# A minibinder against an uncharacterized phage T4 protein

The binder covered a mostly helical face, bordered by strands, of the uncharacterized 10.1 kDa protein from the cd-pseT intergenic region of Enterobacteria phage T4. This surface comprised an aromatic patch, a partly polar centre and a hydrophobic stretch between helix and strands. The 93-residue minibinder met it mainly with helices 2 and 3.

Target sequence: MFPTYSKIVEVVFSQIIANNMFEKLDNAAELRIHAQVTHVLNTLLPDQVDSIAITLYPGSAHIIVVFGLDAELVIKGDIRFESQTAEFKAI

Starting binder: SEEELKEEFEEELDEIVEEEGAEDDEKILKVKEFLIEEFSFDIDISKQLYEVIVEHYDEEKKEELKEKFEEFLEDFFEDYVELAKEVLEKAKQ

Here is the predicted structure of the unmutated complex.
């Protein structure tokens, strides 16, 4: 999982830099966020993540992470790309 | 601490830029600042996820999670430094 994250981020950053487009690529943002969230969750709680769902909006993303068979823990994340802020909470 | 890692990452990038002789290269400095910002953002995301998760569990599990998160941060830092070297080298071309 770690090499996949690094590879994705390397490719995305290289294209942004090569094209001088530091503010671009919502698709790349989704892939990068999914890789980061997946990586940290699998390190902390291997085999316990049921699903990770990301919804992209202009300038933001919403994340839902579900743990366990009975949804023992559900986490909602709100990400703002312009301000580079993230908020997560249990629901 | 995460703030210490952010400072260490900036120092590592400063050293990389200095070794390449690119201290006055406008494009390289923009790439450096971009990488510092993205590193900080990824750390913040990971830390917030950790904090929500750890609060859900008992003290024995919290200690286990703390050790795993500390190991994650060390590995993440090392991998991100390697990534930054590759990106900065590409930017020089």
């Amino acid at each position: 999982m770690f090499p996949t994250y690094s590879k994705i981020v390397e490719v995305v950053f290289s294209q942004i830099i090569a094209n001088n487009m530091f503010e671009k690529l919502d698709n790349a943002a989704e892939l990068r966020i999914h890789a980061q969230v997946t990586h940290v969750l699998n390190t902390l709680l291997p085999d316990q993540v049921d699903s990770i769902a990301i919804t992209l909006y202009p300038g933001s993303a919403h994340i839902i992470v579900v743990f366990g068979l009975d949804a023992e823990l559900v986490i909602k994340g709100d990400i703002r790309f312009e301000s580079q802020t993230a908020e997560f909470k249990a629901i | 601490s995460e703030e210490e890692l952010k400072e260490e990452f900036e120092e590592e990038l400063d050293e990389i830029v200095e070794e390449e002789g690119a201290e006055d290269d406008e494009k390289i400095l923009k790439v450096k600042e971009f990488l510092i910002e993205e590193f900080s953002f990824d750390i913040d995301i990971s830390k917030q996820l950790y904090e929500v998760i750890v609060e859900h569990y008992d003290e024995e599990k919290k200690e286990e999670l703390k050790e795993k998160f500390e190991e994650f941060l060390e590995d993440f830092f090392e991998d991100y430094v390697e990534l930054a070297k590759e990106v900065l080298e590409k930017a020089k071309q």

Every structure and binding effect described here was computed, not measured. Substitutions were all in the binder, and each variant was built on and compared with the working design, the best so far.

## The strands and the first target helix

All told, the Q48→R, L83→M variant was predicted to bind more strongly. On helix 2, R48 traded glutamine's hydrogen bond to the target A86 backbone for packing against target A86 and F88. On helix 3, M83 kept leucine's contacts with target V9, E10 and F13. Neither substitution was isolated, and both entered the working design.

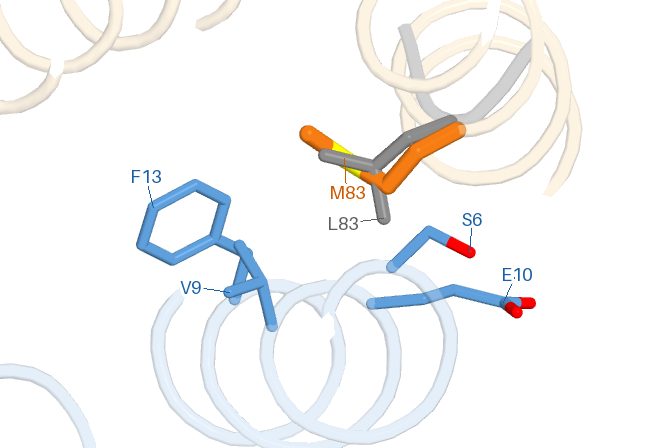
L83→M, with the old side chain gray, the new one orange, and target S6, V9, E10 and F13 blue. In every panel, a dashed line is a polar contact in that particular model; the text follows the consensus of the predictions, so the two can differ.

For E38→D, V52→A and E86→R, predicted binding held about level. D38 kept only the salt bridge to target R32, and A52 no longer reached target K89 and A90. R86 turned a like-charge pairing with target E10 into a salt bridge, perhaps offsetting those losses. None was kept.

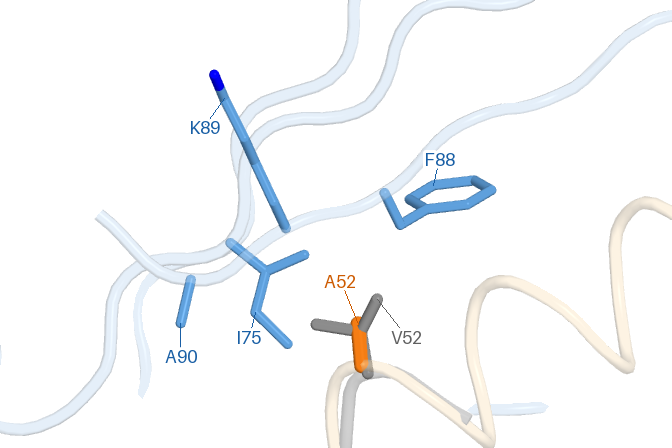
V52→A beside target I75, F88, K89 and A90.

## The polar centre and aromatic patch

D42→Y with H56→Y weakened predicted binding. Binder D42 had formed a salt bridge with target R32 and a hydrogen bond with target Y5. Tyrosine gave up both, instead lying against target Y5, R32, I33 and Q36 and hydrogen-bonding to that arginine. Y56 added a hydrogen bond to the target E72 backbone, but the pair was dropped.

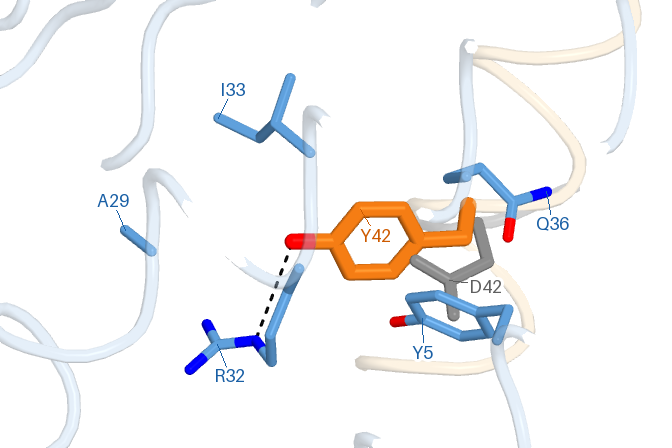
D42→Y among target Y5, R32, I33 and Q36.

In models of the complex, the F34→L, D42→Y variant bound less favorably than the working design. L34 retained phenylalanine's contacts with target F13, F22 and L25, while Y42 again exchanged a salt bridge for packing. Tyrosine seemed a poor fit in these surroundings, though it was never tried alone.

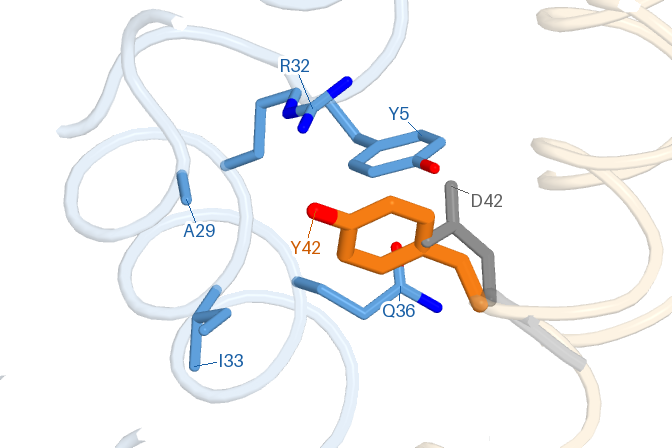
D42→Y with target Y5, A29, R32, I33 and Q36.

With D25→N and F34→L, the complex was expected to be about as stable as before. Binder loop position 25 made no lasting target contact in either form. L34 stayed on target F22 and reached E23 but left F13 and L25, suggesting that a smaller hydrophobic residue was tolerable. The working design stood.

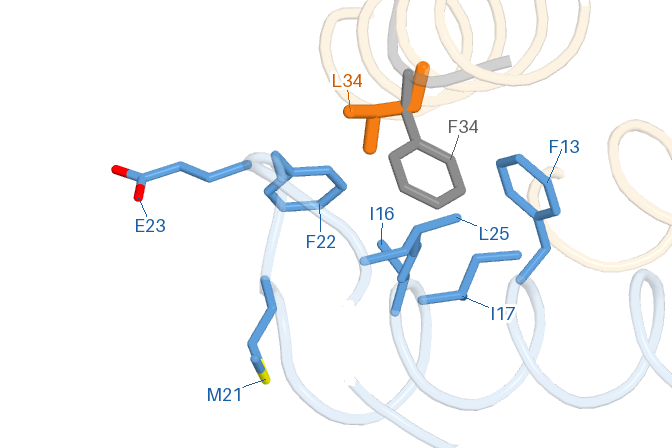
F34→L near target F13, F22, E23 and L25.

## Along the strands

Overall, the V52→D, D79→H variant was predicted to bind far more weakly. Valine had nestled against target I75, F88, K89 and A90, whereas aspartate lost I75 and A90. H79 met target F2, where aspartate had only grazed target S6. Burying a charge at binder position 52 was the likeliest cost, since the earlier alanine variant had held level.

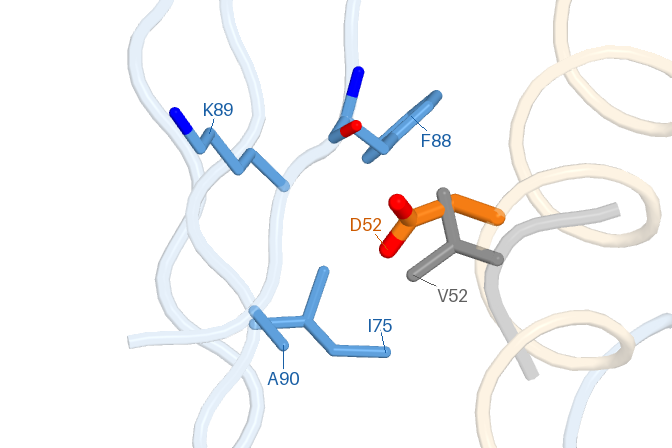
V52→D beside target I75, F88, K89 and A90.

With R48→H and K61→L, predicted binding probably worsened. H48 stayed against target F88 and hydrogen-bonded to the target A86 backbone in place of packing there. L61 lost lysine's faint touch on target L45. These small changes offered no clear explanation.

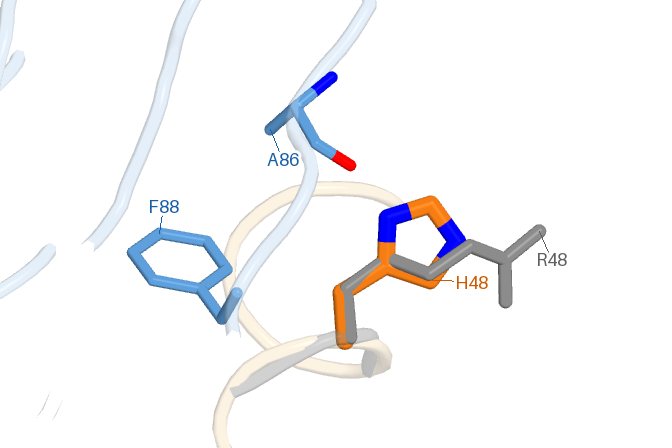
R48→H beside target A86 and F88.

## Around target R32 and Q84

E38→D with Y80→F slightly weakened predicted binding. The shorter D38 preserved the salt bridge to target R32 but lost contact with target F13 and hydrogen bonds to target R32 and Q84. F80 remained on target Y5 and exchanged target F13 for R32. Thinner coverage of the aromatic patch may have mattered.

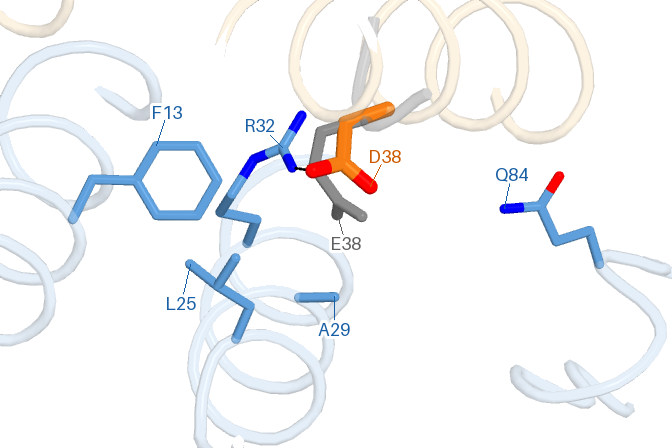
E38→D near target F13, R32 and Q84.

In the modelled complex, the F41→L, D42→N variant bound about as favorably as the working design. L41 kept target I79 and Q84 but lost F81. Neutral N42 kept the hydrogen bond to target Y5 without the salt bridge to target R32, suggesting that this bridge was dispensable. Neither was carried forward.

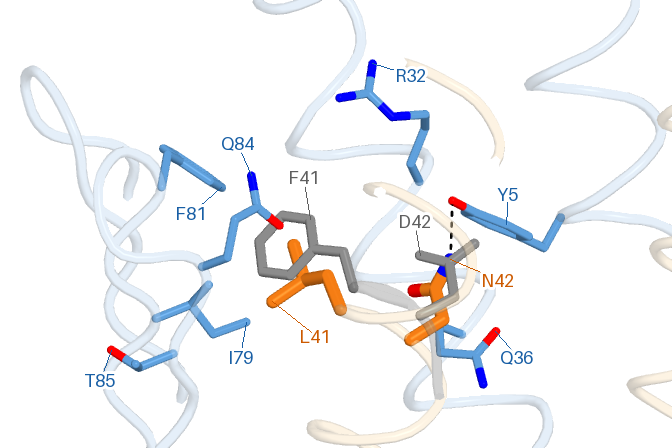
F41→L and D42→N with target Y5, R32, Q36, I79, F81 and Q84.

Given D42→Y, D44→S and K90→E, the complex was expected to be less stable. Y42 repeated its earlier exchange of contacts, and binder position 44 stayed off the target. E90 gained a hydrogen bond to target S14 but replaced lysine's salt bridge to target E10 with a like-charge pairing, a plausible further penalty.

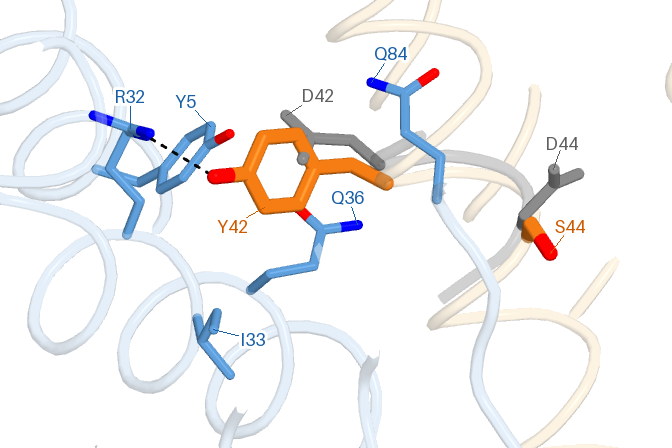
D42→Y and D44→S with target Y5, R32, I33, Q36 and Q84.

Taken together, F9→V, E38→Q and R48→A left predicted binding about the same and were not kept. Position 9, on binder helix 1, made no lasting target contact. Q38 replaced the salt bridge to target R32 with a hydrogen bond, and A48 still touched target A86 and F88. Neither lost charge appeared essential.

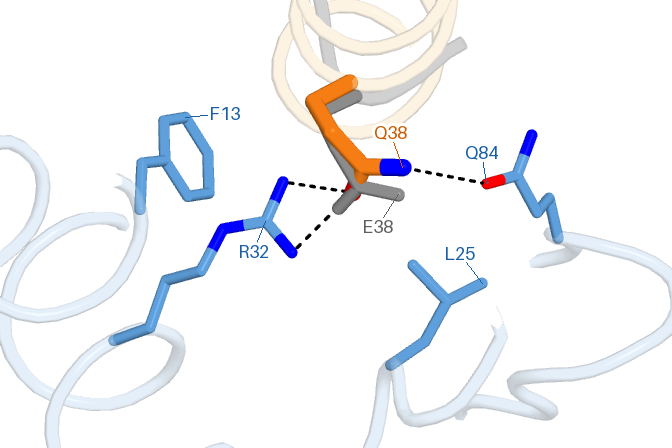
E38→Q near target F13, L25, R32 and Q84.

For E37→S and K61→L, computed binding worsened. S37 hydrogen-bonded to target Q84, which glutamate had only brushed, while L61 again lost touch with target L45. Both variants containing L61 had thus leaned unfavorably, but the contacts did not show why.

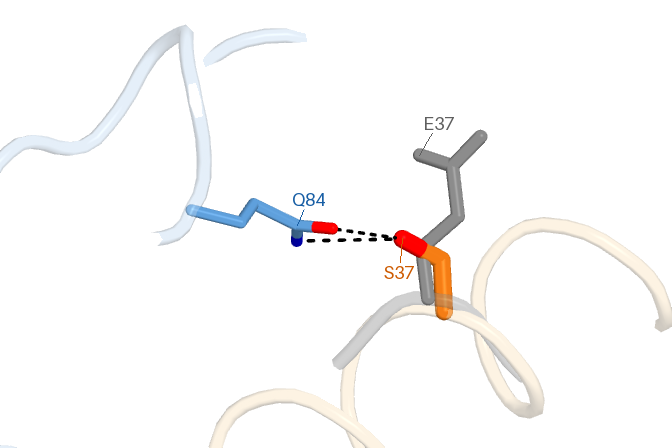
E37→S beside target Q84.

K30→E, F41→L and D42→N together weakened predicted binding. L41 and N42 behaved much as before, losing target F81 and the bridge to target R32. Since that pair alone had been neutral, the comparison implicated K30→E. Lysine had made no lasting contact and glutamate merely grazed target F22, so the reason remained unclear.

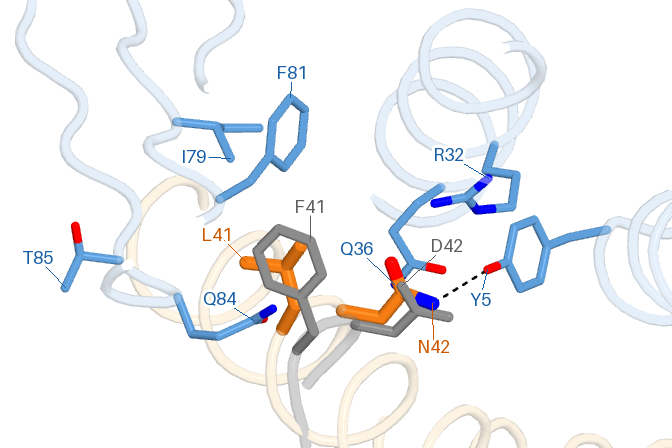
F41→L and D42→N among target Y5, R32, Q36, I79, F81 and Q84.

## Around target Y5 and F13

When modelled with the target, the F34→L, D42→Y, Y80→N variant bound slightly more favorably and became the working design. L34 kept target F13 and F22, and Y42 packed against target Y5, R32, I33 and Q36. Binder Y80 had rested on target Y5 and F13, whereas N80 only skimmed target Y5 and S6. The other two substitutions had been unfavorable as a pair, so Y80→N made the difference in this background. Possibly two binder tyrosines crowded each other around target Y5, and shrinking one made room.

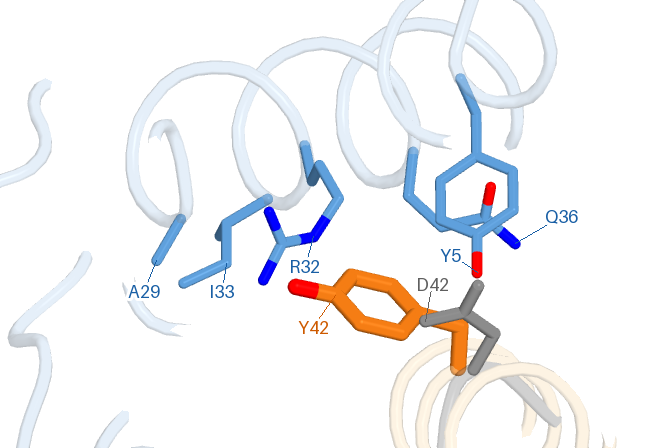
D42→Y beside target Y5, A29, R32, I33 and Q36.

With L34→F and V87→F, the complex was expected to be less stable. F34 added contacts with target I16 and I17, while F87 left target E10 and reached S14 and I17. Both rings touched target F13, which binder V31 and L35 lost, suggesting that the added bulk displaced useful packing.

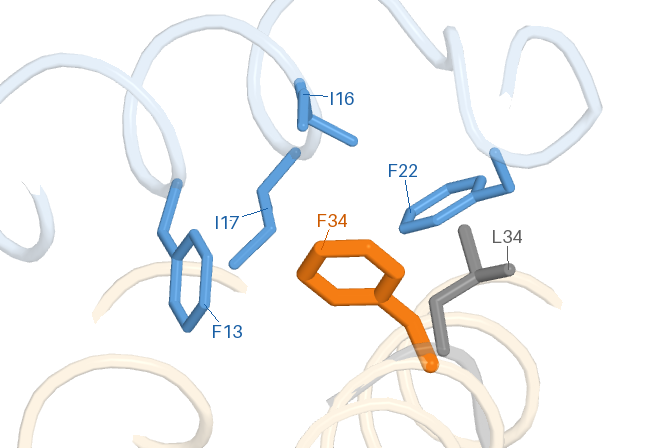
L34→F among target F13, I16, I17 and F22.

All told, the L34→I, L35→W variant was predicted to bind more strongly, and both substitutions were kept. I34 preserved contacts with target F13 and F22. W35 retained leucine's contact with target F13 and extended to target V9, which binder M83 relinquished. The broad indole may have covered this patch better, although its effect was not separated from isoleucine's.

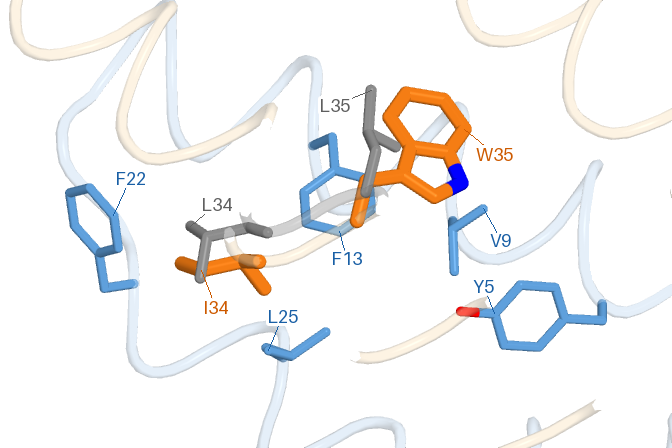
L34→I and L35→W with target Y5, V9, F13, F22 and L25.

## The whole interface

That variant was the best overall, with far better predicted binding than the start and a confidently modelled interface. It carried F34→I, L35→W, D42→Y, Q48→R, Y80→N and L83→M.

Final binder: SEEELKEEFEEELDEIVEEEGAEDDEKILKVKEIWIEEFSFYIDISKRLYEVIVEHYDEEKKEELKEKFEEFLEDFFEDNVEMAKEVLEKAKQ

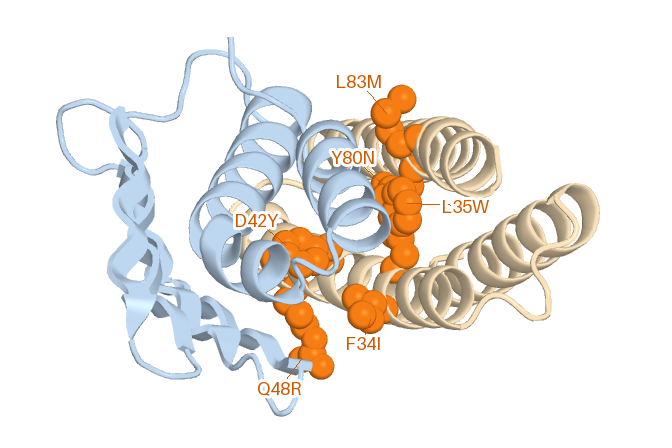
The final complex, with the target pale blue, the binder pale orange and side chains that differ from the start as orange spheres.

The predictions favored hydrophobic packing along binder helix 2. V31, I34 and W35 covered the patch around target F13, while F41, I45, L49, V52 and I53 lined the strands and adjoining helix. Binder F72, F76, M83 and V87 added support from helix 3. Several of these positions were never varied, so their roles rested on modelled contacts alone.

At the centre, binder position 38 suited a polar side chain reaching target R32, with glutamate retained and glutamine tolerated. Position 42 accepted aspartate or asparagine, and tyrosine was favored only alongside the smaller N80. Position 48 carried arginine against target F88 without appearing to need its charge.

The predictions argued most strongly against the variant with aspartate at position 52, where a small hydrophobic residue seemed better suited. With less certainty, since substitutions came in groups, they also disfavored glutamate at 30 or 90, leucine at 61, paired tyrosines at 42 and 80, and paired phenylalanines at 34 and 87.